# Residue replacements in a nanobody against a methyltransferase domain protein

The target was a methylated-DNA-[protein]-cysteine S-methyltransferase DNA binding domain-containing protein from Katanobacteria.

Target sequence: MIKKKVLKIVQMIPYGKVASYGQVALMAGIPRGARMVGQILRNTEEDILAGMDDLPWWRVINNAGRISIKGTKYHTPLMQKEKLAAEGIEVKDDLTFDIEKYRFRPSPDQLGKMGLDDKFIDLMVEKFFI

Starting nanobody, numbered sequentially: QVQLVESGGGLVQPGRSLRLSCAASGYTISRSSSAWYRQAPGKQRELVASITIFDFTDYADSVKGRFTISRDNGKNTVYLQMNSLKPEDTAVYYCNVNNGKYWGQGTQVTVSS

A model of the two together, with the target as the first chain:
């Protein structure tokens, strides 16, 4: 259930936008769940390779705007940089970019349509939106 | 086998409108986000508009207020309504579905007096 919810939230991140692990966690209803999101995405890697091509995993980044994955045979830091670049996100050679320029910022109304209850919407506004 | 067929391009005068269509087969477009890109001669392909599975839309700054992306899930088709066309909108327009995975062959849009 939590895994399915996290994967659905990741699929909602638009082209040319990114969300931090903490944002995905809150949108999935898991306050302070950034590490759990990272673990879910890591554990899903084999499913992605086996034909789960619908998941835009490259749009999830740490909150500092740094590509911080260690890399595997199938998901590497360079691959993430290239996929982001194809969507117009300019990643520097030190694997950083200005996350605030590209941060996915759905409105409270859009978050409600995504199924977030009011307390998580309020947390999202407080932590990630101005 | 996934196929995306773009149509609706052409030659138009500045200030006129065009509606691009991208008909998909072999893939259900409601399953993921879709986008329109464009590529002018000698330039890199750029993201123009995108639409999510909840129909949230986003646009490049150069087309905001003039272009509208939409979709009809019943017809399995993504659209780009292009109003107030300018010469700088001249490009090949490409439909993209499933977050970069599937591309159409492109349709030419030329805006010239």
């Amino acid at each position: 259930m939590i895994k399915k919810k996290v994967l659905k939230i990741v699929q909602m991140i638009p082209y040319g936008k990114v969300a931090s692990y903490g944002q995905v966690a809150l949108m999935a209803g898991i306050p302070r769940g950034a590490r759990m999101v990272g673990q879910i995405l890591r554990n899903t890697e084999e499913d992605i390779l086996a034909g789960m091509d619908d998941l835009p995993w490259w749009r999830v980044i740490n909150n500092a705007g740094r590509i911080s994955i260690k890399g595997t045979k199938y998901h590497t830091p360079l691959m993430q940089k290239e996929k982001l670049a194809a969507e117009g996100i300019e990643v520097k050679d030190d694997l950083t970019f200005d996350i605030e320029k590209y941060r996915f910022r759905p409105s409270p109304d859009q978050l409600g349509k995504m199924g977030l209850d009011d307390k998580f919407i309020d947390l999202m506004v407080e932590k990630f939106f101005i | 086998q996934v196929q995306l067929v773009e149509s609706g391009g052409g030659l138009v005068q500045p200030g006129r409108s065009l509606r691009l269509s991208c008909a998909a087969s072999g893939y259900t477009i409601s399953r993921s986000s879709s986008a329109w890109y464009r590529q002018a001669p000698g330039k890199q392909r750029e993201l123009v508009a995108s639409i999510t599975i909840f129909d949230f839309t986003d646009y490049a700054d150069s087309v905001k207020g003039r272009f509208t992306i939409s979709r009809d899930n019943g017809k399995n088709t993504v659209y780009l309504q292009m109003n107030s066309l300018k010469p700088e909108d001249t490009a090949v327009y490409y439909c993209n579905v499933n977050n970069g995975k599937y591309w159409g062959q492109g349709t030419q849009v030329t805006v010239s007096s």

All structures and outcomes here were computed predictions, and no affinity was measured.

1. The first mutant changed nanobody arginine 31 to histidine and serine 33 to tyrosine, both in CDR1. Arg31 had no consistent partner, while Ser33 lay against target Tyr15 and made a backbone hydrogen bond to it. The mutant scored far below the start, which remained the working design. No reliable complex was predicted. Crowding beside Tyr15 was a plausible cause, although the replacements were not tested separately.

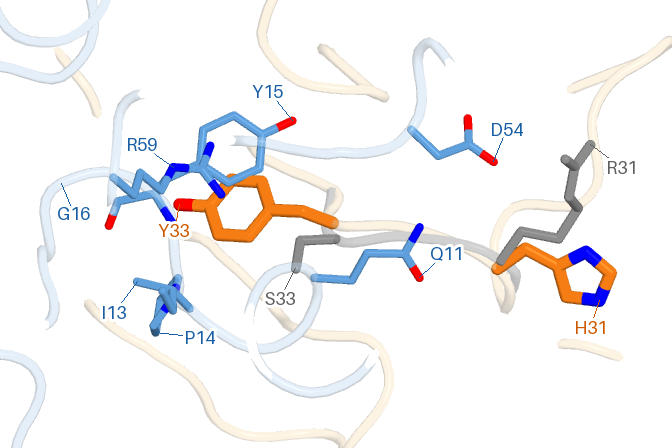
Serine 33 to tyrosine and arginine 31 to histidine, overlaid near target Tyr15 and Asp54, with old side chains gray, new ones orange and target residues blue. Each close-up shows one of several predicted models, with close polar atoms joined by dashes; only those that persist from model to model count as bonds in the text.

2. In CDR2, isoleucine 53 to lysine replaced a side chain that touched target Met12. The modelled interface improved, and this became the working design. Lys53 rested against target Gln11, as did nanobody Phe54, while nanobody Thr52 and Phe56 reached Met12. This repacking apparently outweighed the loss of Phe56's contact with target Met114 and of a salt bridge from nanobody Asp58 to target Lys17.

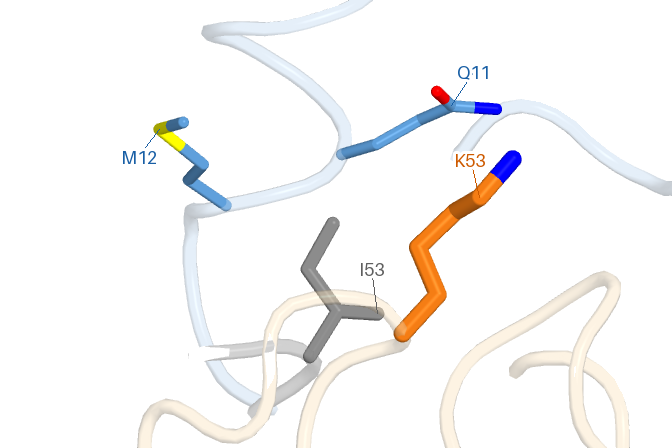
Isoleucine 53 to lysine, beside target Gln11 and Met12.

3. Tyrosine 27 to phenylalanine was paired with serine 33 to isoleucine in CDR1. In the working design, Tyr27 hydrogen-bonded to target Asp53, and Ser33 still met target Tyr15. The pair came out far behind in the prediction and was dropped. The nanobody docked differently, with Ile33 against target Pro108 and Phe27 lacking a regular partner. A larger residue 33 may again have been hard to accommodate, though the missing hydroxyl at 27 could have contributed.

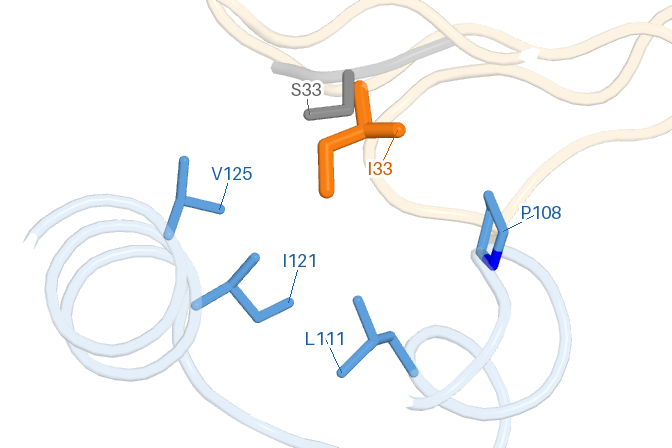
Serine 33 to isoleucine, overlaid near target Pro108 and Leu111.

4. Serine 50 to aspartate altered a CDR2 residue lying against target Tyr15. The mutant was far inferior by the score and was set aside. It had no dependable binding orientation, probably because burying a carboxylate beside an aromatic ring costs the charge its surrounding water.

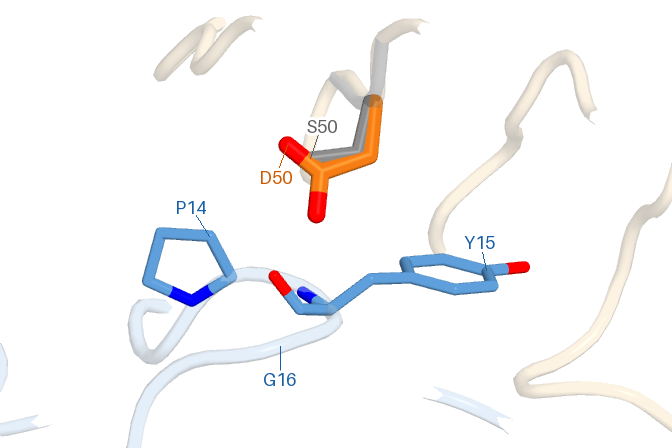
Serine 50 to aspartate, overlaid near target Pro14, Tyr15 and Gly16.

5. In CDR3, the replacement was asparagine 99 to threonine. Asn99 touched target Pro56 and Trp58 and hydrogen-bonded to Arg59, to the Asp54 backbone and, through its own backbone, to Tyr15. The modelled interface deteriorated sharply, so asparagine stayed. Thr99 kept the Tyr15 and Trp58 contacts and bonded to Asp54, but lost Pro56 and Arg59. The shorter, branched side chain seemingly could not span this site as the amide had.

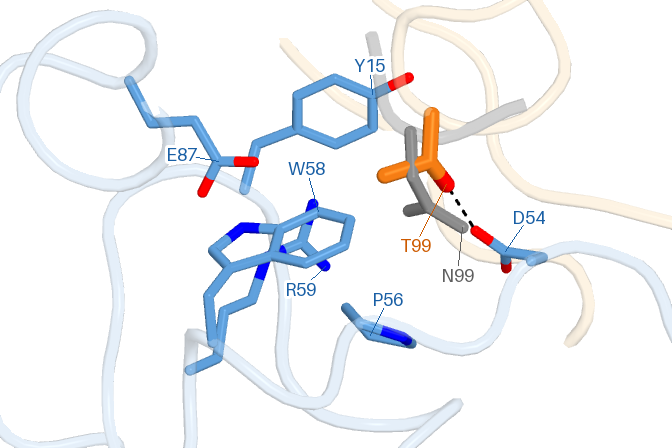
Asparagine 99 to threonine, among target Asp54, Pro56, Trp58 and Arg59.

6. Arginine 31 to proline changed a CDR1 residue that now formed a salt bridge with target Asp53. This mutant scored below the working design and was not kept. Pro31 only grazed target Asp54, and nanobody Thr52 lost target Met12. Either the missing charge pair or proline's constraint on the loop could have been responsible.

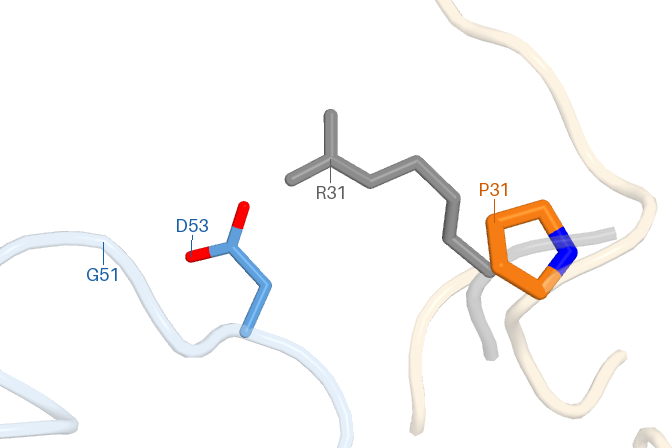
Arginine 31 to proline, near target Gly51 and Asp53.

7. Isoleucine 29 to leucine in CDR1 accompanied glycine 100 to leucine in CDR3. Ile29 made no lasting contact, and Gly100 just brushed target Tyr15. The mutant came out ahead in the prediction, and both replacements were carried forward. Leu100 nestled among target Tyr15, Trp58, Lys83, Ala86 and Glu87, although nanobody Ser33 lost its backbone bond to Tyr15. Since Leu29 still had no steady partner, added nonpolar packing at 100 was the likelier explanation, but it was never isolated.

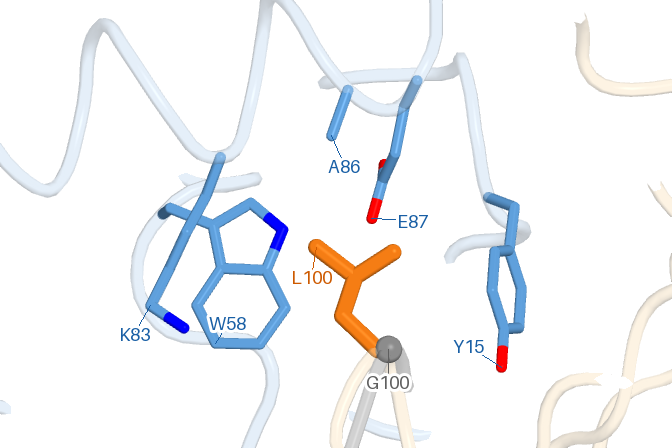
Glycine 100 to leucine, among target Tyr15, Trp58, Lys83, Ala86 and Glu87.

8. Phenylalanine 56 to aspartate exchanged a CDR2 ring that touched target Met12, Phe104 and Gln110. By the score the result was greatly inferior, and phenylalanine was retained. The prediction gave no trustworthy complex, presumably because a short, charged group was a poor cover for this largely hydrophobic patch.

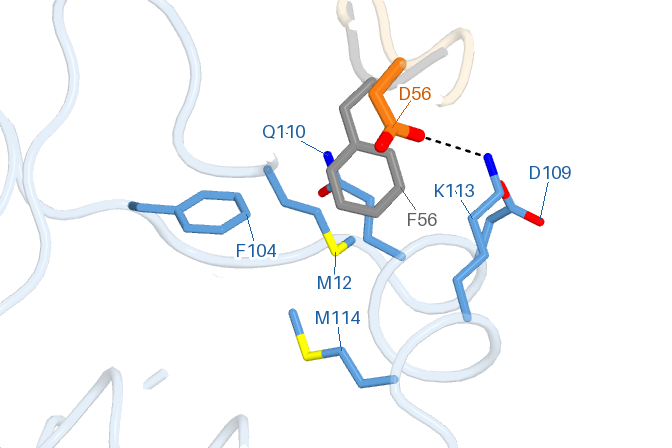
Phenylalanine 56 to aspartate, near target Met12, Phe104 and Gln110.

9. The next mutant combined lysine 53 to leucine with asparagine 99 to isoleucine. Lys53 lay against target Gln11, while Asn99 bonded to target Tyr15, Asp54 and Arg59. It scored far below the working design and was discarded. The nanobody could not be placed with confidence. Isoleucine's lack of side-chain hydrogen bonding offered one explanation, with the role of Leu53 unresolved.

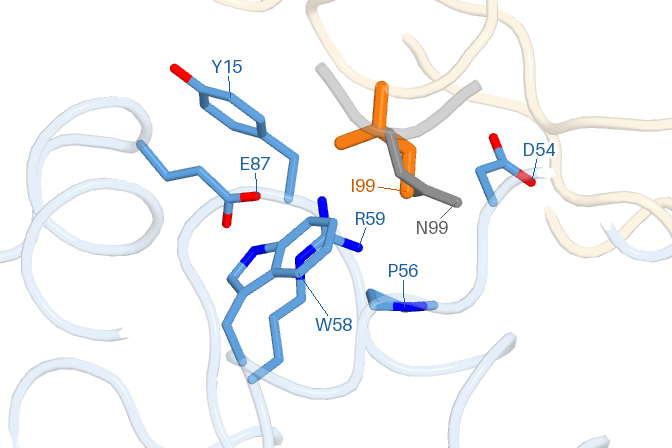
Asparagine 99 to isoleucine, near target Tyr15, Asp54 and Arg59.

10. Asparagine 99 to phenylalanine was tried alone, at the same hydrogen-bonding position beside target Pro56 and Trp58. The mutant fell far behind in the prediction, leaving the working design unchanged. No convincing complex emerged. The ring was probably too bulky, and it could not reproduce the amide's bonds.

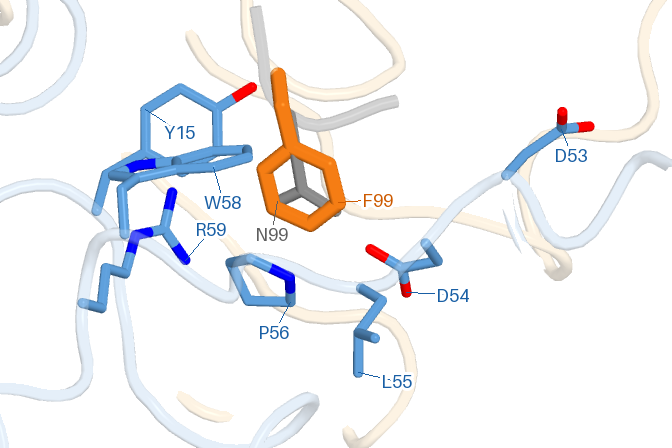
Asparagine 99 to phenylalanine, near target Pro56, Trp58 and Arg59.

11. Serine 33 to phenylalanine came with valine 97 to tyrosine in CDR3. Ser33 sat against target Tyr15, which Val97 scarcely reached. The modelled interface deteriorated severely, and neither replacement was kept. Docking became uncertain. Every mutant that enlarged residue 33 had fared badly, suggesting limited room, although each carried a second change.

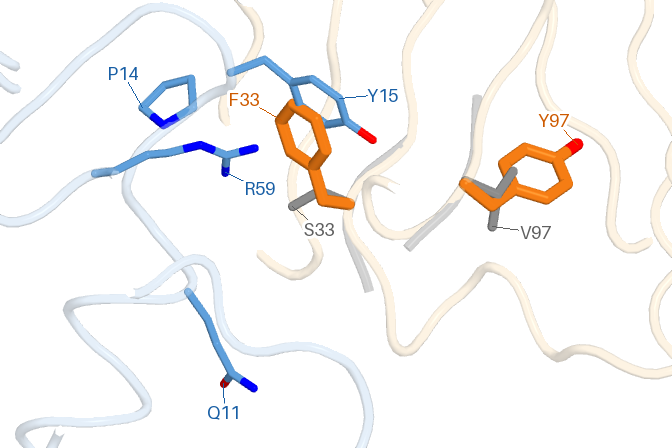
Serine 33 to phenylalanine and valine 97 to tyrosine, overlaid near target Pro14 and Tyr15.

12. Aspartate 58 to asparagine in CDR2 was combined with asparagine 98 to glycine in CDR3. Asp58 only skimmed target Pro14, Tyr15 and Lys17, and Asn98 hydrogen-bonded to the target Asp54 backbone. Superior by the score, this mutant became the working design. Asn58 settled against Pro14 and Lys17, and both it and nanobody Ser50 bonded to the Tyr15 backbone. Nanobody Phe54 gained target Met114, and Phe56 gained target Pro106. Gly98 made only glancing contacts, and nanobody Tyr27 and Arg31 left target Asp53. An amide, which can donate hydrogen bonds, may have suited the target loop better than a carboxylate, though glycine's flexibility could also have helped.

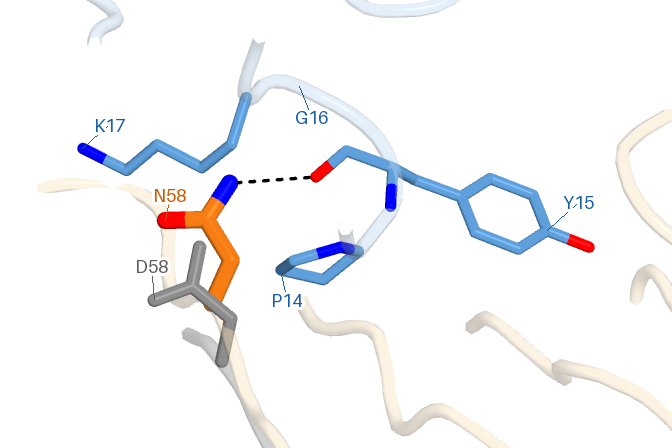
Aspartate 58 to asparagine, beside target Pro14, Tyr15 and Lys17.

13. Tyrosine 27 to leucine was joined by threonine 52 to arginine in CDR2. Tyr27 now hydrogen-bonded to target Asp54, and Thr52 touched target Met12 and Pro14. The pair scored far below the working design and was dropped. No reliable arrangement was found. A long, charged arginine may have crowded a nonpolar contact, while leucine could not supply the tyrosine's bond.

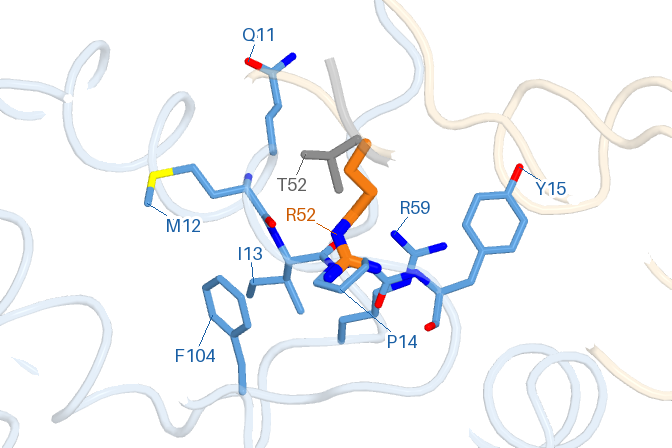
Threonine 52 to arginine, overlaid near target Met12 and Pro14.

14. Another mutant carried alanine 35 to tyrosine in CDR1 and asparagine 99 to isoleucine. Ala35 touched target Tyr15, and Asn99 still linked target Tyr15, Asp54 and Arg59. It came out far behind in the prediction and was not adopted. Its placement was unresolved, so crowding at 35 and lost bonds at 99 both remained possible causes.

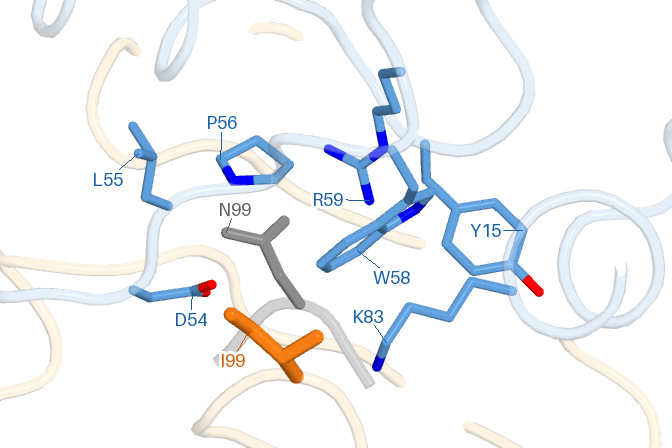
Asparagine 99 to isoleucine, among target Tyr15, Asp54, Trp58 and Arg59.

15. Within CDR3, asparagine 96 to aspartate accompanied lysine 101 to arginine. Asn96 hydrogen-bonded to target Tyr15, and Lys101 lightly touched target Asp53. The modelled interface deteriorated, and the working design stood. Asp96 kept the bond, but Arg101 approached the positively charged target Lys83, and nanobody Leu100 lost its packing against target Tyr15 and Trp58. Repulsion may have shifted the loop, although the new charge at 96 could not be excluded.

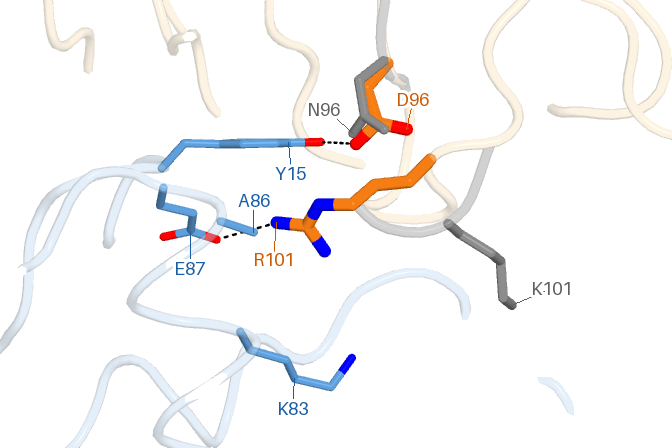
Lysine 101 to arginine and asparagine 96 to aspartate, overlaid near target Tyr15 and Lys83.

The best design was mutant 12, which carried Leu29, Lys53, Asn58, Gly98 and Leu100. It scored far above the start, and its interface was predicted with confidence.

Final sequence: QVQLVESGGGLVQPGRSLRLSCAASGYTLSRSSSAWYRQAPGKQRELVASITKFDFTNYADSVKGRFTISRDNGKNTVYLQMNSLKPEDTAVYYCNVGNLKYWGQGTQVTVSS

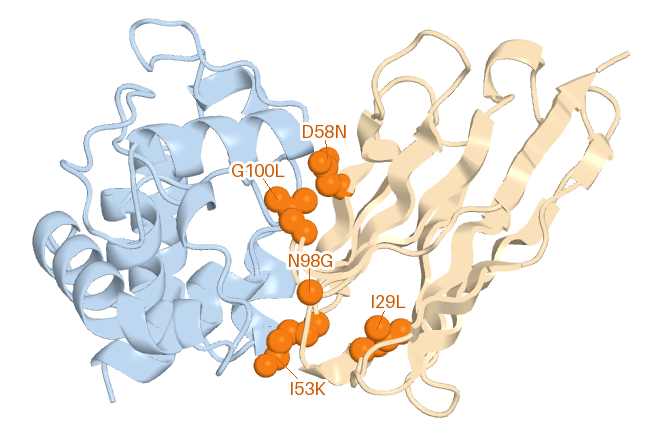
The final complex, with the target pale blue, the nanobody pale orange and side chains differing from the start as orange spheres.

The predictions favored a nanobody that enclosed target Tyr15, using small residues at 33, 35 and 50 alongside Asn96 and framework Tyr37 and Leu47. In CDR2 they favored compact Thr52 and aromatic Phe54 and Phe56 around target Met12, lysine at 53 beside target Gln11, and a neutral amide at 58. In CDR3, asparagine at 99 surpassed every alternative tried, apparently by bridging target Asp54 and Arg59, while leucine at 100 appeared to fill the space beside target Trp58. The predictions argued against aspartate at 50 or 56 and proline at 31. Less certainly, because the evidence came from paired replacements, they also disfavored bulk at 33, 35 or 52 and arginine at 101 near target Lys83.